The target is a DUF4180 domain-containing protein from Treponemataceae.

Target sequence: METREFNIQGIRILEILDEDLILNGPQDLLDIVSDYSIKRIVFRKEQITGDFFDLSTGLAGEILQKASNYKLYIGIVGDFENLESKSLRDFIWESNQTRQIVFKKTVKEVLRAFVK

Starting nanobody, numbered sequentially along the chain: QVQLQESGGGLVQAGGSLRLSCAASGSTSSIFQVGWYRQAPGKLRELVAAIFRSGEIVYADSVKGRFTISRDNAKNTVYLQMNSLKAEDTAVYYCNAWSFISGGVDFYWGQGTQVTVSS

Predicted structure:
């Protein structure tokens, strides 16, 4: 799997570059963490199943619960400005405030959220 | 901390109705979502219905038109009205809540209430 690793102020962060990877559930996340031994991972929005962004599936909650339980940090890079669901917009806003699961337009913004 | 207590489960014949209740207590002001999940033997736990802080409601496709979620803020209680029950609705039903807190997200689960639909 193609990846890029950052080390910023002693904090290791893994960016997933493989365009064919799709994160379909919490187990896929845990497998990446186990394989690379890195707890801060950056995905592109296109590498996340659309079910994550459909709150009726419950998938967002399942992934957040695993991230919280395992002290994981997830960044999702993409465009989040045209979301129709108010609850999804609120979820993204609240999640960004935690700095644990962040939704940003650029990798650089995710890296800043993870370090500070 | 938030505590969740489910009630209202039981045995019912197919086509019948049950109403589940989830009473929340403790630090309830930070709750973002309250939802009902269910888990049948040998199956993964799945979301059935949820109500968000905004008032928005979502349903799993398998229950749309049969189940209704509602909220009574004065009682800190969320209800799941289950009508036209089918054998495939047999499961343990769990109340779940998420809260955004300083530094993360907290998740709270009830102990579960059994719903059994007999044919």
């Amino acid at each position: 799997m193609e990846t890029r690793e950052f080390n910023i102020q002693g904090i290791r962060i893994l960016e997933i570059l493989d365009e064919d990877l799709i994160l379909n559930g919490p187990q896929d996340l845990l497998d990446i963490v186990s394989d690379y031994s890195i707890k801060r991972i950056v995905f592109r929005k296109e590498q996340i199943t659309g079910d994550f962004f459909d709150l009726s599936t419950g998938l967002a909650g399942e992934i957040l619960q695993k991230a919280s339980n395992y002290k994981l940090y997830i960044g999702i890079v993409g465009d989040f400005e045209n979301l129709e669901s108010k609850s999804l917009r609120d979820f993204i806003w609240e999640s960004n405030q935690t700095r644990q699961i962040v939704f940003k337009k650029t990798v650089k913004e995710v890296l800043r959220a993870f370090v500070k | 901390q938030v505590q969740l207590q489910e009630s209202g489960g039981g045995l019912v014949q197919a086509g019948g109705s049950l109403r589940l209740s989830c009473a929340a207590s403790g630090s309830t002001s930070s709750i973002f979502q309250v939802g009902w999940y269910r888990q049948a033997p040998g199956k993964l736990r799945e979301l059935v219905a949820a109500i968000f802080r905004s008032g928005e409601i979502v349903y799993a496709d398998s229950v749309k038109g049969r189940f209704t979620i509602s909220r009574d803020n004065a009682k800190n209680t969320v209800y799941l009205q289950m009508n036209s029950l089918k054998a495939e609705d047999t499961a343990v039903y769990y109340c779940n809540a998420w809260s955004f807190i300083s530094g993360g997200v907290d998740f709270y689960w009830g102990q579960g209430t059994q719903v059994t639909v007999s044919s």

No experiment stands behind the structures or binding outcomes described here; all are computed predictions.

The first variant carries E56Q in CDR2. The binder's E56 lies against the target's S87 and hydrogen-bonds to S85 and S87. If E56Q is engineered into this binder, the target is predicted to find it a looser partner. Glutamine keeps the bonds to S87 but loses the one to S85. That loss, or the missing charge, may account for the decline, and the starting design stays in place.

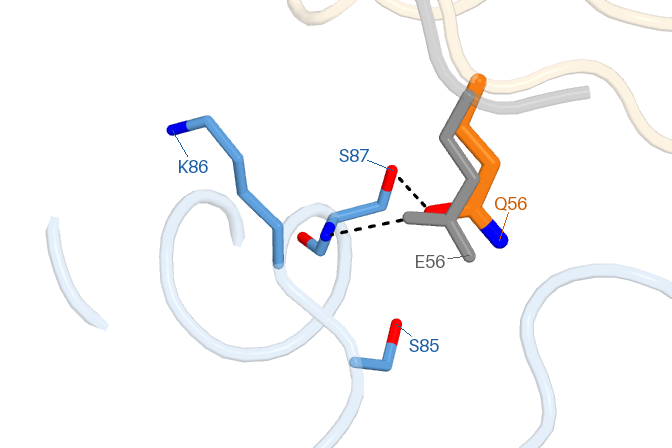
E56Q beside the target's S85, K86 and S87, with the old side chain gray, the new one orange and target residues blue. Dashes in these pictures mark polar contacts in a single prediction; some don't hold up in repeat predictions, and the text doesn't count them.

F52V/F100W/F107W changes three phenylalanines. In CDR2, F52 rests on the target's L55 and S87; in CDR3, F100 covers F91, E94 and S95, and F107 meets L64 and Q65. Here is the predicted takeaway: binding deteriorates sharply. No reliable binding arrangement emerges. Valine may leave a gap, or the tryptophans may crowd the target's helices, but the effects cannot be separated.

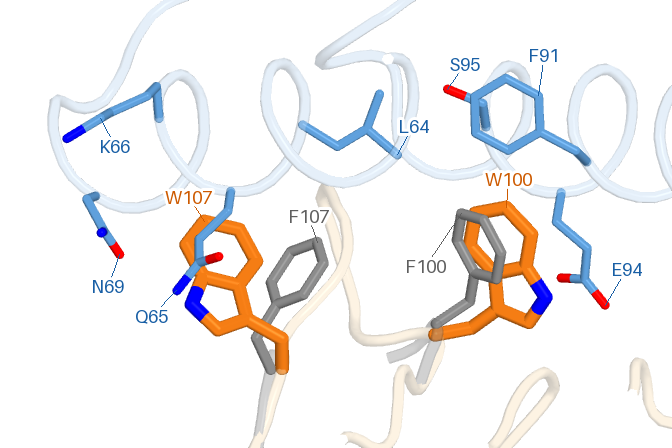
F100W and F107W laid onto the earlier pose, near the target's L64, Q65, F91, E94 and S95.

F32M/E56G alters CDR1, where F32 contacts the target's D90 and F91, and removes the glutamate bonded to S85 and S87. Against the starting design, the pair is predicted to make a better binder. M32 leans on E94, while G56 only grazes S87. The binder's S54 switches its hydrogen bond from S87 to D90, and G103 gains a backbone bond with the target's T98. A flexible methionine and a smaller residue at 56 may let the loops settle more comfortably. Both mutations are carried forward.

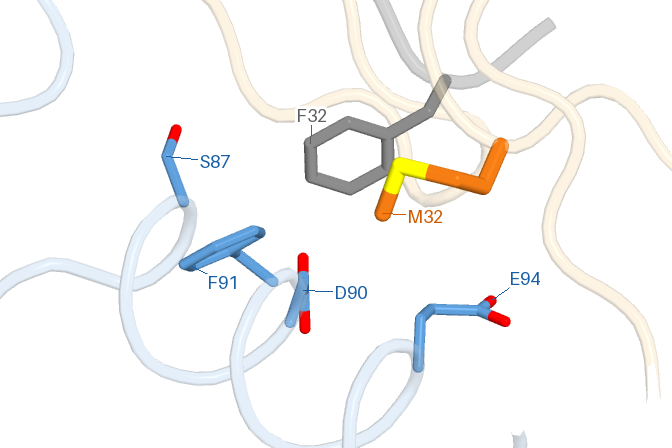
F32M among the target's S87, D90, F91 and E94.

F107A removes the CDR3 ring that now lies against the target's L64, Q65 and S68. The predicted effect on affinity is detrimental. A107 makes only a backbone hydrogen bond to S68, although the binder's W98 picks up contact with L64. A methyl group is probably too small to cover this stretch of helix, and F107 stays.

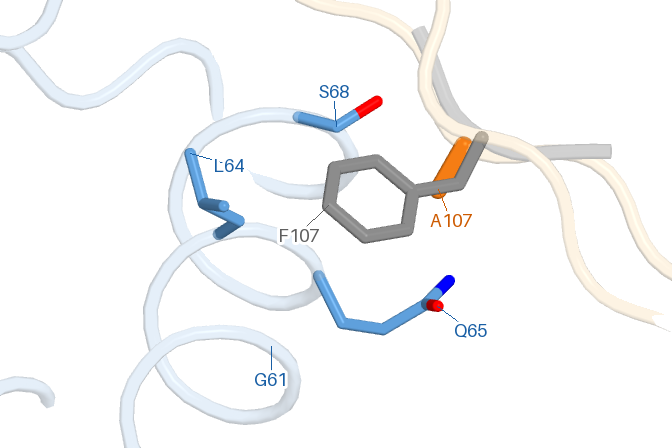
F107A facing the target's G61, L64, Q65 and S68.

Y59F/I101T/G103S works at the margins. Y59 in CDR2 skims the target's S56; in CDR3, I101 skims Q97 and T98, and G103 has its backbone bond to T98. With these mutations, the target is expected to find the binder a tighter partner. F59 and T101 remain peripheral, and S103 gives up the bond for a light touch on T98. The contacts do not explain the gain, but all three mutations join the best design so far.

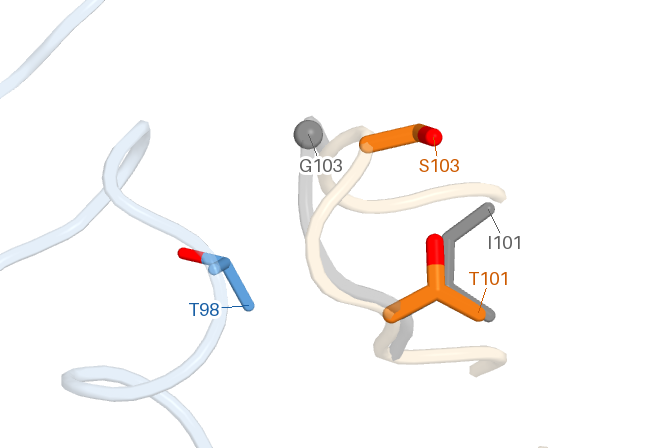
I101T and G103S near the target's T98.

F52S/G56Q replaces the CDR2 ring resting on the target's L55 and S87, along with the glycine that grazes S87. The predicted takeaway is that binding deteriorates greatly. The variant cannot be placed on the target with confidence. Serine offers little to cover a leucine, which is a plausible cause, though glutamine at 56 may contribute.

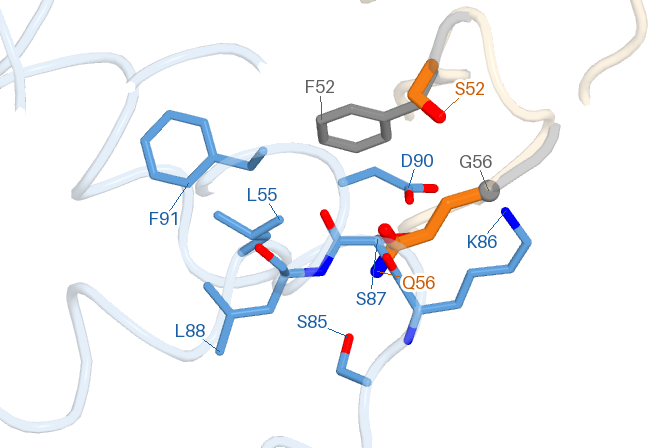
F52S and G56Q laid onto the earlier pose, near the target's L55, K86, S87, D90 and F91.

F107I puts a branched aliphatic side chain in place of the ring touching the target's L64 and Q65. Against the best design so far, it is predicted to make a better binder. I107 keeps both partners, while the binder's W98 and F100 gain contact with L64 and its V58 with L55. The binder's V105 loses some packing against S68 and I101. Isoleucine seems large enough to cover the helix yet compact enough to let its neighbors close in, and it is carried forward.

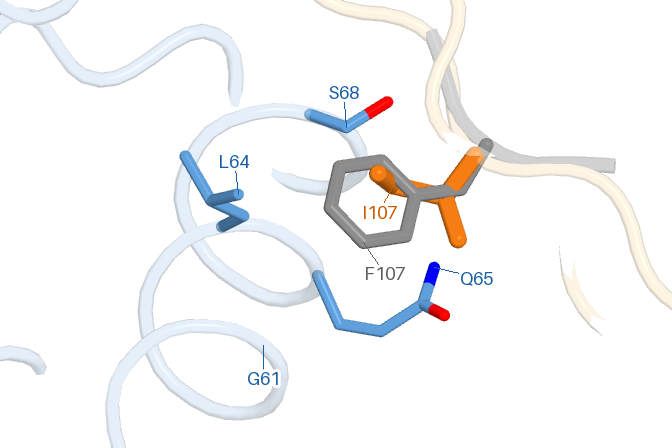
F107I beside the target's G61, L64, Q65 and S68.

G56L/F59Y/S102A changes three lightly engaged binder residues: G56 near the target's S87, F59 near S56, and S102 near Q97 and T98. The modelled effect on affinity is strongly detrimental. The binder shifts, leaving L56 loosely beside the target's S68, Y73 and Q100, and its S54 and V58 lose their packing against D90 and L55. Leucine may be a poor match for the polar surface around S87, but it is not tested alone.

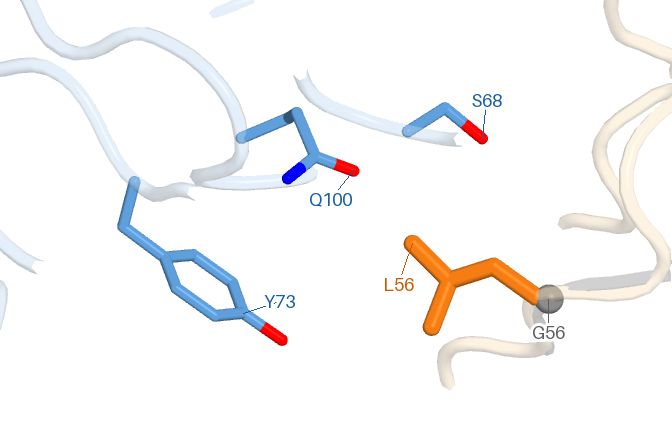
G56L near the target's S68, Y73 and Q100, with the old binder laid onto the new pose.

M32N/R53K concerns the binder's M32, now against the target's F91 and E94, and R53 in CDR2, which forms a salt bridge with E94. If both are engineered in, the target is predicted to find the binder a looser partner. N32 retains E94 but loses F91, and K53 makes only faint contact with E94. Lysine keeps the charge but lacks arginine's reach and broad bonding group, while asparagine is less suited to an aromatic neighbor. Either could explain the decline.

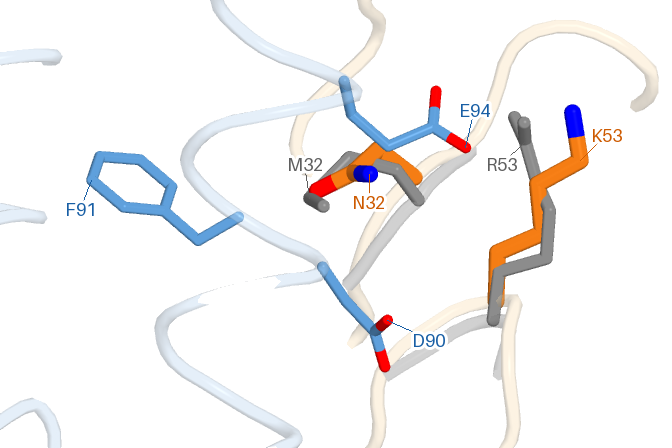
M32N and R53K beside the target's D90, F91 and E94.

F52K/R53K/V58P alters CDR2, where F52 contacts the target's L55 and S87, R53 pairs with E94, and V58 rests on L55 and S56. The takeaway from the prediction is that binding deteriorates severely. No dependable complex is obtained. A charge beside L55, a weakened salt bridge and a proline that disturbs the backbone are all possible causes.

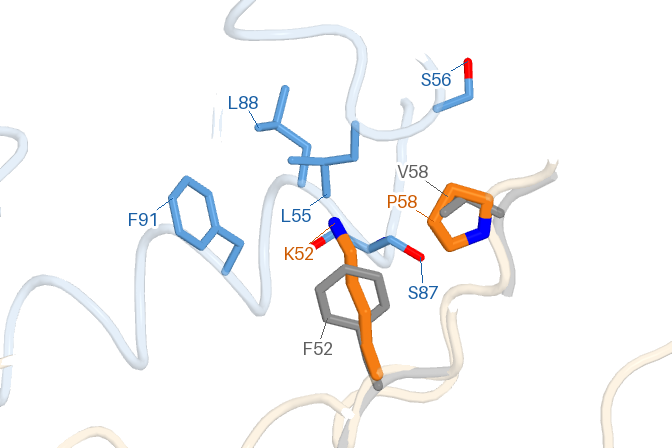
F52K and V58P laid onto the earlier pose, near the target's L55, S56, S87 and F91.

G56N/S102V enlarges two binder residues that only brush the target, at S87 and at Q97 and T98 respectively. Against the best design so far, the pair is predicted to leave binding essentially unchanged. N56 lies against the target's K86 and hydrogen-bonds to D90, while V102 stays peripheral. The binder's F52 gains contact with D90 and F91, but its S54 and V105 lose packing against D90 and L64. Gains and losses may cancel, and neither mutation is kept.

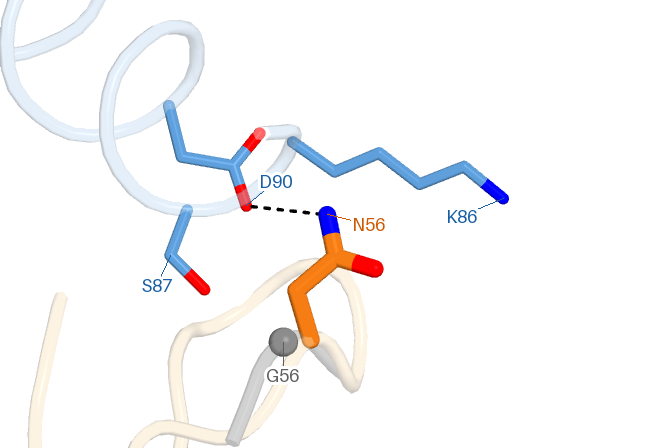
G56N beside the target's K86, S87 and D90.

F52I/V58G/I107R changes both binder residues that cover the target's L55, together with the isoleucine on L64 and Q65. The predicted effect on affinity is heavily detrimental. The binder adopts a different orientation, with I52 against the target's T98 and Q100 and R107 forming salt bridges with D90 and E94. These new charge pairs apparently cannot make up for the original nonpolar contacts.

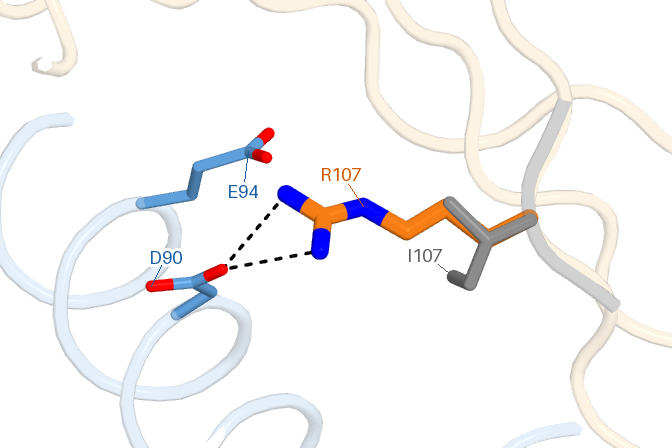
I107R near the target's D90 and E94, with the old binder laid onto the new pose.

F100Y/V105N adds polarity to CDR3. The binder's F100 now spans the target's L64, F91, E94, S95 and T98, while V105 contacts L64 and T98 and bonds through its backbone to S68 and Q100. With this pair, the target is expected to find the binder a far looser partner. The modelling settles on no trustworthy arrangement. Burying a hydroxyl or an amide near L64 probably costs hydrogen bonds to water that the target cannot replace.

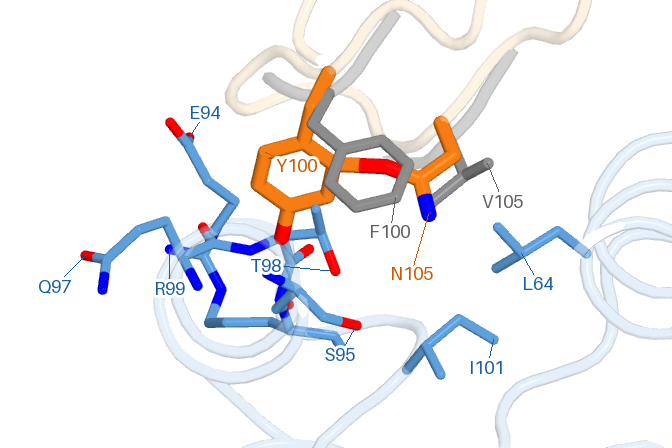
F100Y and V105N laid onto the earlier pose, near the target's L64, E94, S95 and T98.

F52N/F100I/G104F replaces the binder's rings over the target's L55 and over L64 and F91, and adds one at a CDR3 glycine close to T98 and Q100. Here is the computed takeaway: binding deteriorates steeply. The binder's position becomes uncertain. Losing two broad contact surfaces could be enough, and replacing glycine may also strain the loop.

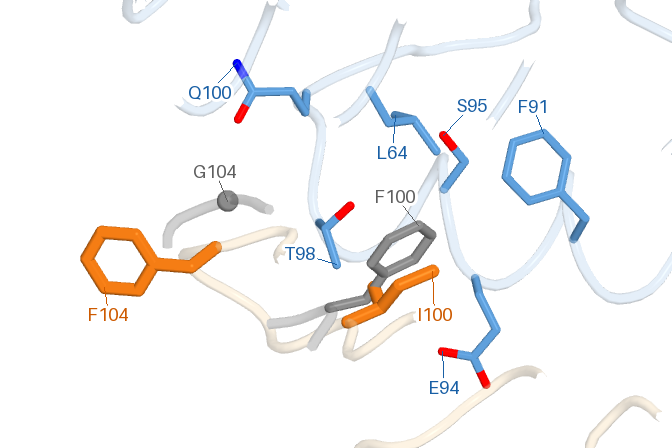
F100I and G104F with the target's L64, F91, E94, T98 and Q100.

V105L/I107Q changes two CDR3 residues that share the target's L64, with V105 also touching T98 and I107 touching Q65. Against the best design so far, the pair is predicted to make a much poorer binder. No convincing complex results. Leucine may be too long for the valine's space, and glutamine may be too polar to cover L64.

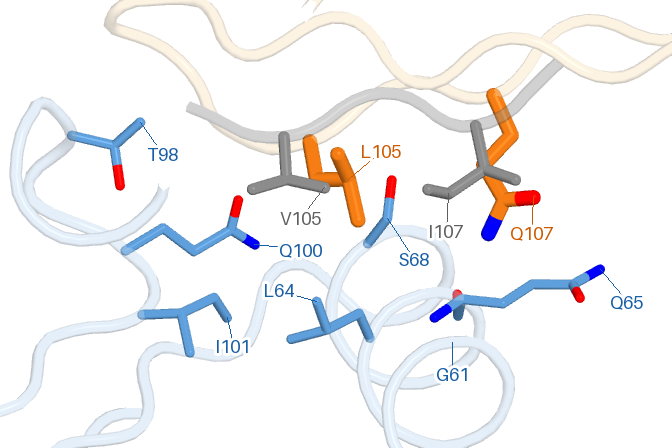
V105L and I107Q near the target's L64, Q65, S68 and T98.

S54E/F100I/I107V replaces the CDR2 serine bonded to the target's D90, the ring spanning L64 and F91, and the isoleucine on L64 and Q65. The expected effect on affinity is strongly detrimental. E54 makes a backbone bond to the target's K86 but brings its negative charge close to E94. I100 reaches only E94 and T98, while V107 keeps L64 and Q65 and adds S68. Repulsion and lost nonpolar coverage are the likeliest explanations.

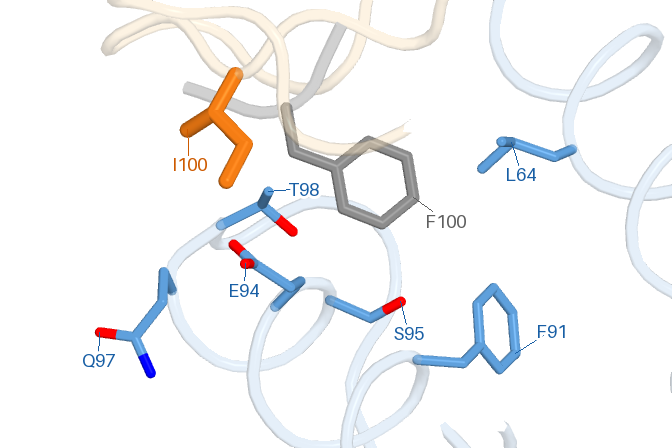
F100I among the target's L64, F91, E94, S95 and T98.

I107Y replaces the isoleucine against the target's L64 and Q65 with a hydroxyl-bearing ring. If it is engineered into the binder, the target is predicted to find a far looser partner. Y107 keeps both contacts and also reaches G61, so the contacts alone do not explain the fall. Since phenylalanine also trails isoleucine here, a ring may fit less well, with the hydroxyl adding a further cost.

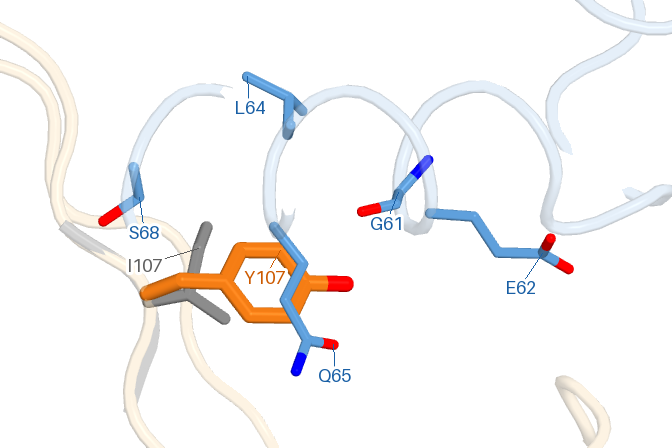
I107Y beside the target's G61, E62, L64, Q65 and S68.

F52Y/S54D adds a hydroxyl to the CDR2 ring on the target's L55 and S87 and a charge to the serine bonded to D90. The predicted takeaway is that binding deteriorates markedly. The variant has no well-defined place on the target. Aspartate would probably repel D90, and the tyrosine hydroxyl may lack room, though neither is examined separately.

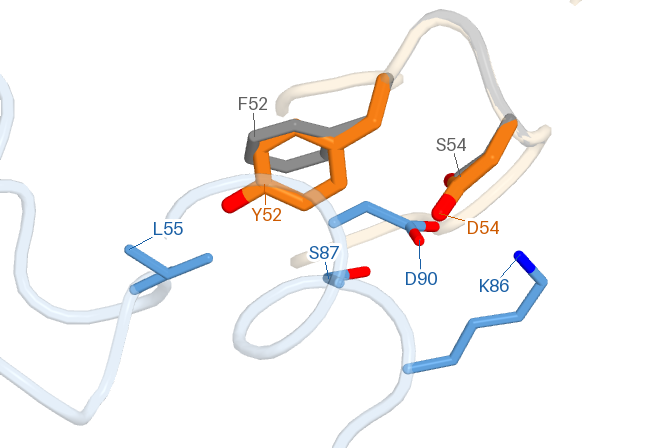
F52Y and S54D laid onto the earlier pose, near the target's L55, K86, S87 and D90.

V105S puts a small polar side chain in place of the CDR3 valine that contacts the target's L64 and T98 and bonds through its backbone to S68 and Q100. Against the best design so far, it is predicted to make a much poorer binder. S105 preserves the backbone bonds and adds a side-chain bond to Q100, but the packing against L64 and T98 disappears. The valine's nonpolar fit appears to be worth more than the added bond.

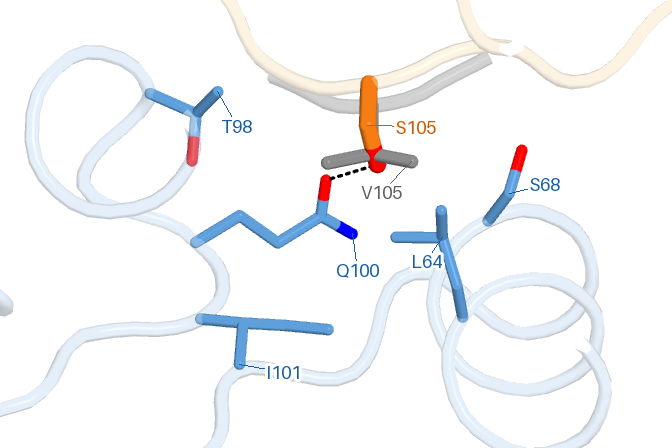
V105S among the target's L64, S68, T98, Q100 and I101.

The best design overall carries F32M/E56G/Y59F/I101T/G103S/F107I. It has a confidently modelled interface and is predicted to bind far better than the starting nanobody.

Final sequence: QVQLQESGGGLVQAGGSLRLSCAASGSTSSIMQVGWYRQAPGKLRELVAAIFRSGGIVFADSVKGRFTISRDNAKNTVYLQMNSLKAEDTAVYYCNAWSFTSSGVDIYWGQGTQVTVSS

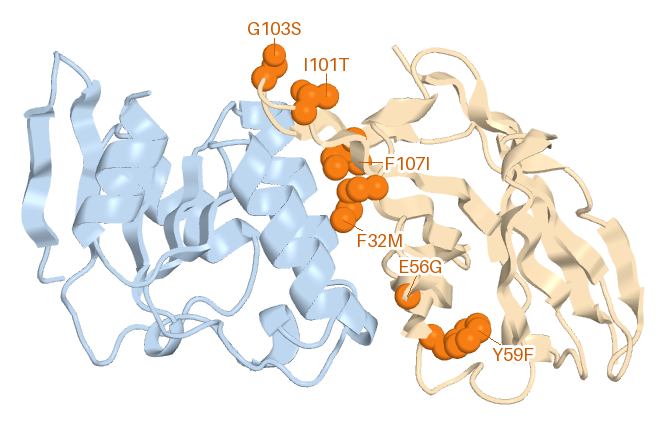
The final complex, with the target pale blue, the binder pale orange and the side chains that differ from the start as orange spheres.

The predictions favor a binder that closely covers the target's L64 and F91 with nonpolar side chains. CDR3 does this with aromatic W98 and F100 and compact, branched V105 and I107. The evidence is most direct at 105, where valine outperforms serine, and at 107, where isoleucine outperforms phenylalanine and both alanine and tyrosine fare poorly. CDR2 covers the target's L55 with F52 and V58. Every variant that replaces F52 or F100 is predicted to bind far worse, although each also carries other mutations.

Around these contacts, the favored design offers the target's E94 an arginine at 53 and a methionine at 32, and gives D90 a small, neutral hydrogen-bond donor at 54. Glycine suits binder position 56, and asparagine appears tolerable there. In the framework, L47 rests on the target's S56 and G58 and W109 bonds to Q65, though neither is varied. The predictions argue against acidic residues near the target's D90 and E94, against rings at binder position 107, and against trading the nonpolar cover of L55, L64 or F91 for extra polar contacts.